Scientist: The target is a bacterial DUF4258 domain-containing protein: MQVTKHAKERMKERCGLNDKSSERLAKIAYEKGLRHGDLTGNLKKWVDKQYFYNRQANQVRLYGDKAYIFHNQKLITVIQIPHNLVKEVVRISKKGIGVGC

The starting binder is a nanobody, numbered sequentially: EVQLVESGGGLVQAGGSLRLSCAASGFTFSIANTTWYRQAPGKEREWVAAINSGGETIYADSVKGRFTISRDNSKNTVYLQMNSLKPEDTAVYYCNVRILTGDGYIDEYWGQGTQVTVSS

Predicted starting complex, target first:
Amino acid sequence: MQVTKHAKERMKERCGLNDKSSERLAKIAYEKGLRHGDLTGNLKKWVDKQYFYNRQANQVRLYGDKAYIFHNQKLITVIQIPHNLVKEVVRISKKGIGVGC
Amino acid sequence: EVQLVESGGGLVQAGGSLRLSCAASGFTFSIANTTWYRQAPGKEREWVAAINSGGETIYADSVKGRFTISRDNSKNTVYLQMNSLKPEDTAVYYCNVRILTGDGYIDEYWGQGTQVTVSS
């Protein structure tokens, strides 16, 4: 998984990760994170704004309390999800994980 | 089929004004993020102003207070009003549209560009 210099700095600042761990987490987030299509309500509106402010972005993944911003499979940056929206990420993730349907 | 047609470019003296238009068919601007970009000879293409589906606008620092992006949904057209033009604003201006699809992909479209030339 490619990670830009900017994204490496953000992963270190916001996640405390070195380059190798950052690449691994970026891959996990890309594969397992919530996609734009999984979202509703204020969380979806917030993510839509991230595409608006990051005009190179064409993929977003929500994983844990962070939004991972990609161009194709290249991580551009990592953004802290607003605290009031993190509960929604957890709720959607548990619903999708626990369904088994 | 999506089509974007830019118009309104031309030659104008410094201090003058122009209004660029980006008219769309095959989609509506109310569902899109629209960005005006410009590219001067020998320079990289740069964003200038953008408007999202909800009507929020943002501007590059170099044009704040001089340029205004707007949308007329009844005409399915996005405008860039350019006031107090400077020679440094000389460039080809491009309309860019990005549509967020429900499956998480981006559909992206570009216009052909319209030339703006500001003489001193």

Where does it sit?

Colleague: Its CDR1 and CDR2 gather around the target's helical F52 and Y53, while CDR3 reaches target D48, Y51 and N58. Binder T35, W47 and R98 meet the target's loop residue R55. All structures and binding outcomes here are computed, not measured.

Scientist: Does the binder variant N33->Q + I51->L + L100->Y + G102->R bind more or less avidly than the start?

Colleague: Far less avidly, by prediction. Binder N33 originally lies against target F52, and L100 against target D48 and Y51. The variant has no reliable placement, so no single substitution can be blamed.

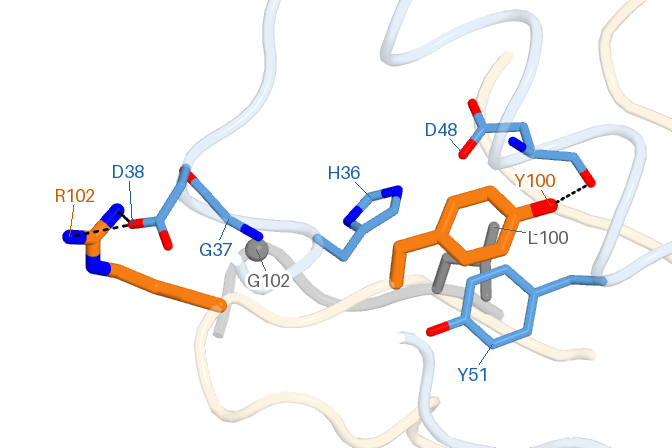
L100->Y and G102->R near target H36, G37, D48 and Y51, with old side chains gray, new ones orange and target residues blue. Here and below, any dashes link polar atoms that lie close in one sampled model; the description keeps to bonds found in a majority of the models.

Scientist: Does L100->I alone make the association less stable?

Colleague: No, predicted stability is about the same. Isoleucine keeps target D48 and Y51 and adds H36, and the CDR3 backbone gains hydrogen bonds, but binder E56 stops packing against target F52. The start remains the current lead.

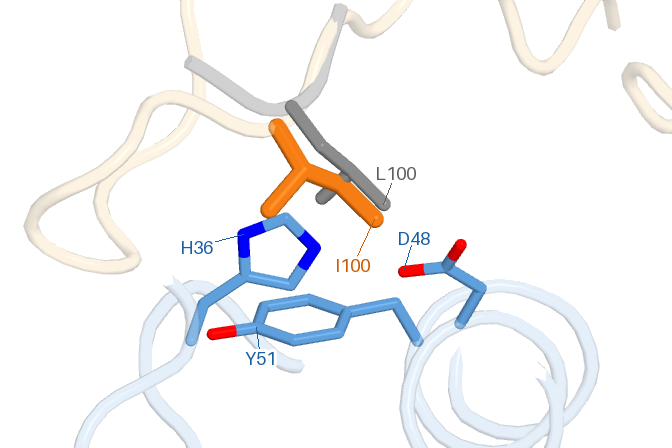
L100->I with target H36, D48 and Y51.

Scientist: Characterise the outcome of L100->I + G102->D.

Colleague: Improved predicted binding, making this the current lead. Binder G102 only grazes target G37, whereas aspartate rests against it, with a hydrogen bond between their backbones. That bond also appears with isoleucine alone, so the added side chain plausibly makes the difference.

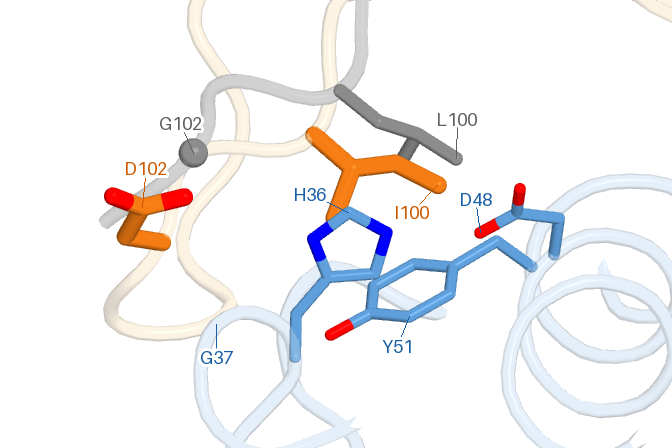
L100->I and G102->D with target H36, G37, D48 and Y51.

Scientist: Judge R98->I + I100->P: does binding drop?

Colleague: No, it is predicted to hold steady. Binder position 98 loses its hydrogen bonds to the target backbone at R55 and A57, and proline keeps target H36 and Y51 but not D48. New CDR3 backbone bonds to target R35 and R61 may compensate. Neither substitution is kept.

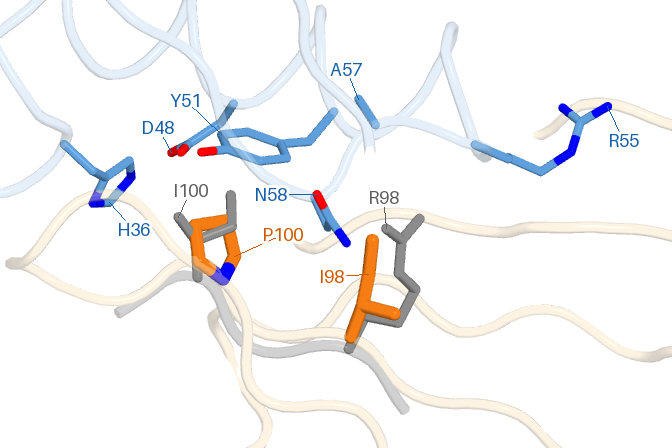
R98->I and I100->P with target H36, Y51, R55 and A57.

Scientist: Is I100->P + Y105->L more or less avid than the current lead?

Colleague: Less avid in the model. Proline again gives up target D48, and leucine exchanges tyrosine's hydrogen bond to target Y30 for packing against Q59. Proline also features in the previous, neutral pair, so it isn't clearly at fault.

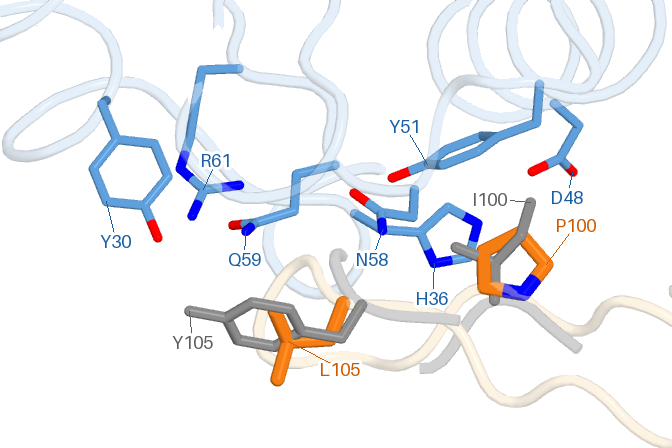
I100->P and Y105->L with target Y30, H36, Y51 and Q59.

Scientist: Does S53->E destabilise the association?

Colleague: Yes, the computed association becomes less stable. The binder's serine just brushes target D48. Glutamate puts a negative charge beside that aspartate, and repulsion is the likely cost.

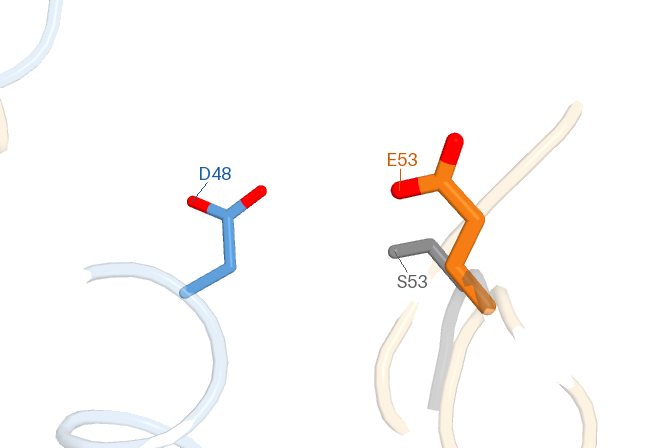
S53->E beside target D48.

Scientist: How would you characterise A50->T + R98->L?

Colleague: Severely impaired predicted binding. Binder A50 sits against target F52 and R98 bonds to the target's loop backbone, but the variant has no trustworthy pose. Isoleucine is tolerated at 98 in another pairing, so I suspect threonine crowds F52, though nothing isolates it.

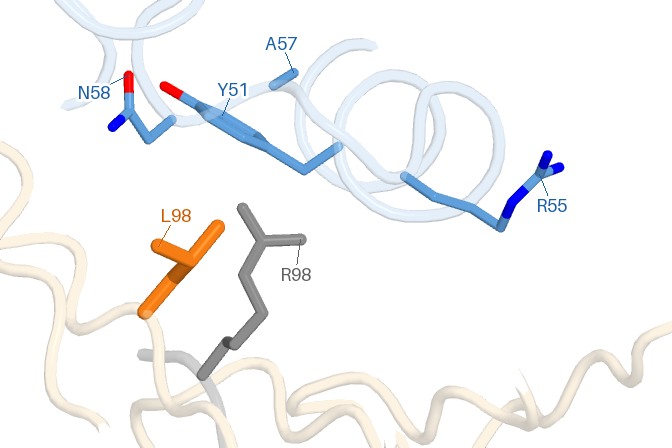
R98->L near target Y51, R55, A57 and N58.

Scientist: Does binding drop with I58->Q?

Colleague: Yes, it is expected to drop. Both side chains lie against target F52 and Y53, so the partners are unchanged. Presumably a flexible, polar amide suits those rings less than isoleucine's branched hydrocarbon.

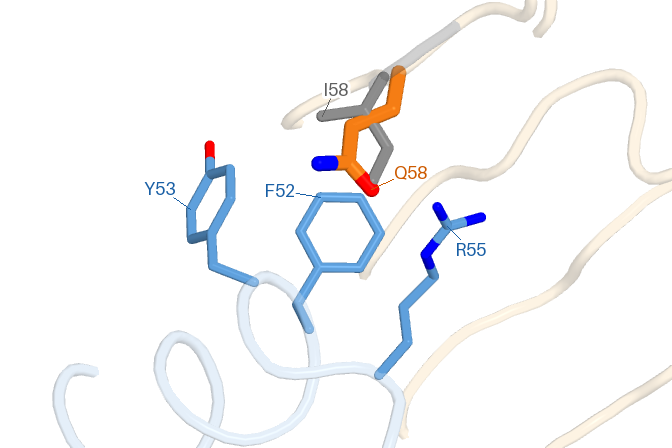
I58->Q with target F52, Y53 and R55.

Scientist: Does Y105->G bind more or less avidly?

Colleague: More avidly, by prediction, and it becomes the current lead. Tyrosine's hydrogen bond to target Y30 goes, and glycine scarcely meets target N58 and Q59, but binder D103 gains a backbone hydrogen bond to target R61. Glycine's small size and flexibility may let the loop settle as tyrosine or leucine cannot.

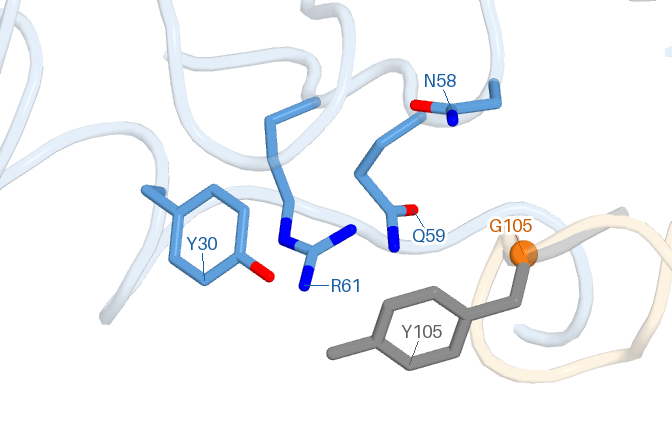
Y105->G with target Y30, N58, Q59 and R61.

Scientist: Is the association less stable with I58->L + R98->L?

Colleague: Yes, it is modelled as less stable. Leucine 58 still covers target F52 and Y53, but leucine 98 cannot replace arginine's bonds to the target backbone. Binder T35 also loses a hydrogen bond to target R55. Either substitution could be responsible.

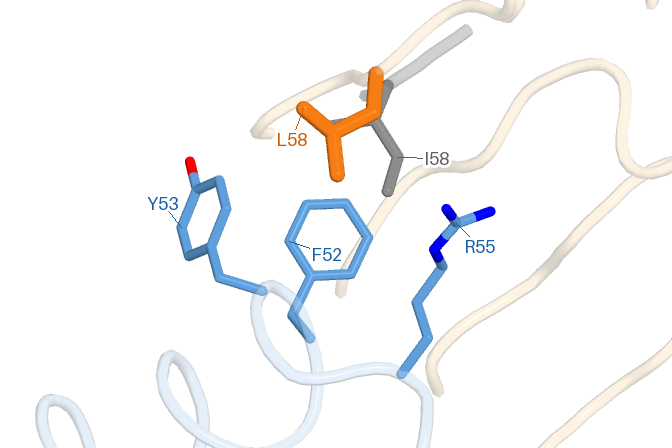
I58->L with target F52, Y53 and R55.

Scientist: Characterise T28->S + T35->R + T101->R + E108->S.

Colleague: Improved predicted binding, so all four enter the current lead. Binder R35 packs against target R55 as threonine does, and now hydrogen-bonds to its backbone, a role binder R98 gives up. Binder position 101 loses its backbone bond to target H36, while 28 and 108 make no lasting contact before or after. Arginine's reach at 35 is a plausible contributor, but it isn't tested alone.

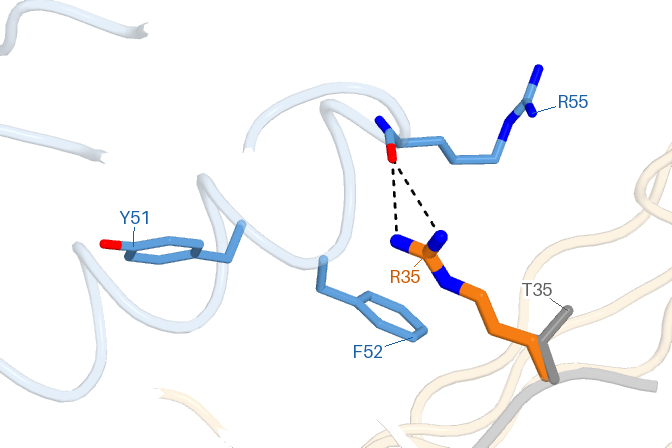
T35->R with target Y51, F52 and R55.

Scientist: Judge N52->R + E56->D + R101->N + D102->S: does binding drop?

Colleague: Yes, the prediction drops steeply, leaving no dependable pose. In the current lead, binder N52 rests on target F52, and E56 forms a salt bridge with target K49 and a hydrogen bond with Y53. Arginine might crowd the ring, or aspartate fall short, but the causes can't be separated.

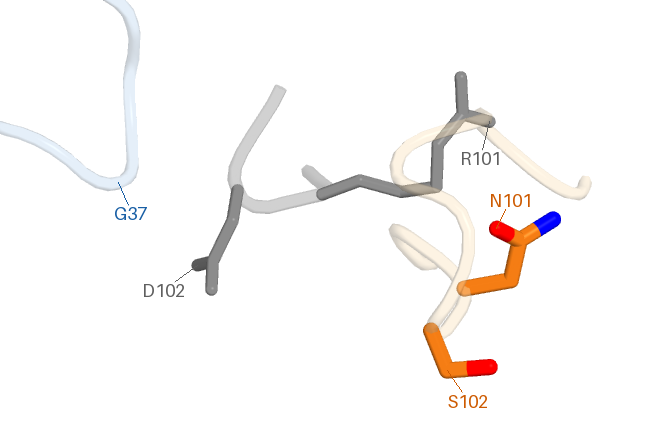
R101->N and D102->S near target G37, laid onto the earlier design's pose.

Scientist: Is I100->K + D102->G + G105->Y + S108->E more or less avid?

Colleague: Far less avid in the model, with no convincing placement. Three substitutions restore starting residues, undoing the favorable changes at 102 and 105. Lysine also puts a charge where isoleucine nestles against target H36, D48 and Y51, which may add to the loss.

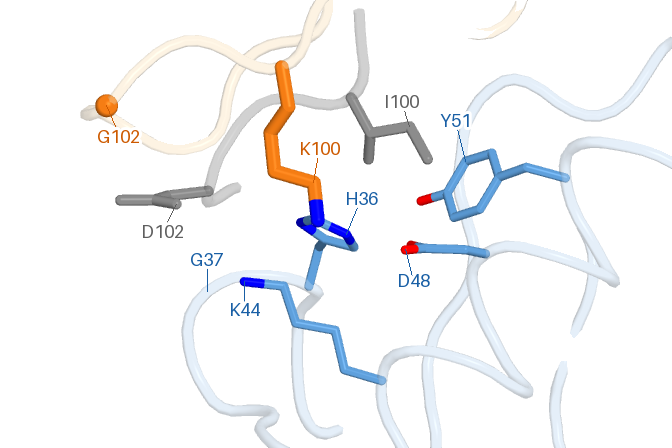
I100->K and D102->G near target H36, G37, D48 and Y51, laid onto the earlier design's pose.

Scientist: Does E56->K + D102->R make the association less stable?

Colleague: No, computed stability is about the same, and the current lead stays. Lysine loses the bonds to target K49 and Y53. Arginine keeps aspartate's contacts with target G37 and adds another hydrogen bond to its backbone, perhaps offsetting that. Negative charge at binder position 102 seems dispensable.

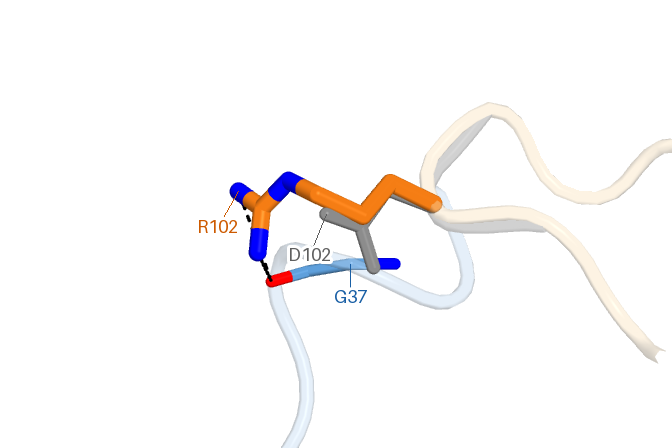
D102->R with target G37.

Scientist: What is the outcome of R98->Y + D102->S?

Colleague: Essentially unchanged predicted binding, so neither is kept. Tyrosine loses the bond to target A57 and only skims Y51 and F52, while binder R35 shifts its hydrogen bond from the backbone of target R55 to that of Y51. Serine loses the packing on target G37 but keeps the backbone bond, so that packing appears optional here.

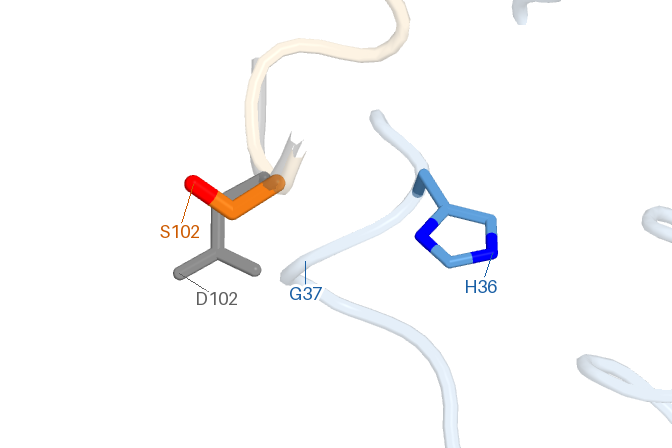
D102->S with target H36 and G37.

Scientist: Does binding drop with E56->D + I58->F + I100->P + I106->L?

Colleague: Yes, it is predicted to fall sharply, and no reliable pose emerges. The current lead's three isoleucines cover target F52 and Y53, H36 and Y51, and Y51 and N58, respectively. Reshaping them together while shortening binder E56 may spoil the fit, but no single cause is identifiable.

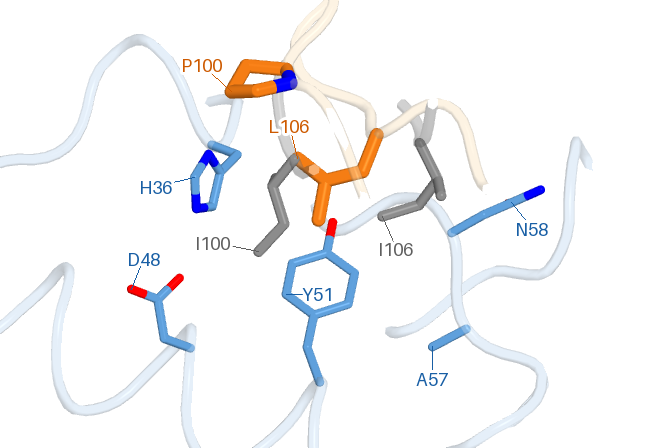
I100->P and I106->L near target H36, Y51 and N58.

Scientist: Which design is best overall?

Colleague: The one carrying T28->S + T35->R + L100->I + T101->R + G102->D + Y105->G + E108->S. It is predicted to bind far better than the start, with a confidently modelled interface: EVQLVESGGGLVQAGGSLRLSCAASGFSFSIANTRWYRQAPGKEREWVAAINSGGETIYADSVKGRFTISRDNSKNTVYLQMNSLKPEDTAVYYCNVRIIRDDGGIDSYWGQGTQVTVSS

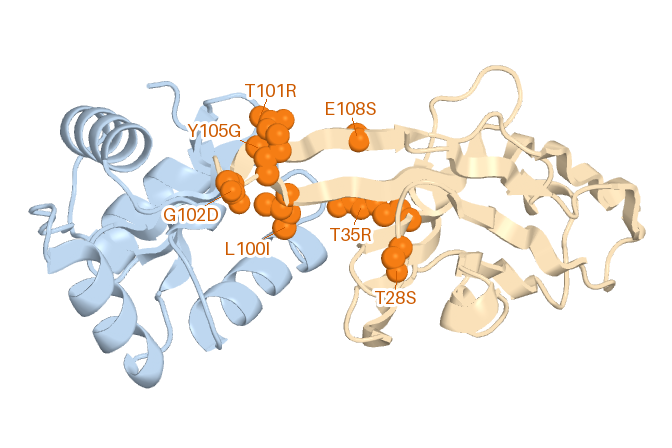
The final complex, with the target pale blue, the binder pale orange and side chains that differ from the start as orange spheres.

Scientist: What does this target want from a binder?

Colleague: The predictions favor close packing around the target's aromatic Y51, F52 and Y53, using binder isoleucines at 58, 100 and 106 alongside compact N33, A50 and N52. Binder W47 and R35 cover target R55. CDR3 bonds through its backbone to target G37, Y51 and Q59, and fares best with glycine at 105 and a side chain at 102, where aspartate, arginine and serine all appear in comparably good variants. Binder E56 and R98 add polar contacts, though each can be replaced in some pairings.

The predictions discourage an acid at binder position 53, beside target D48, and glutamine at 58. Larger residues at binder positions 33, 50 and 52, against target F52, also warrant caution, although that evidence comes only from combined substitutions.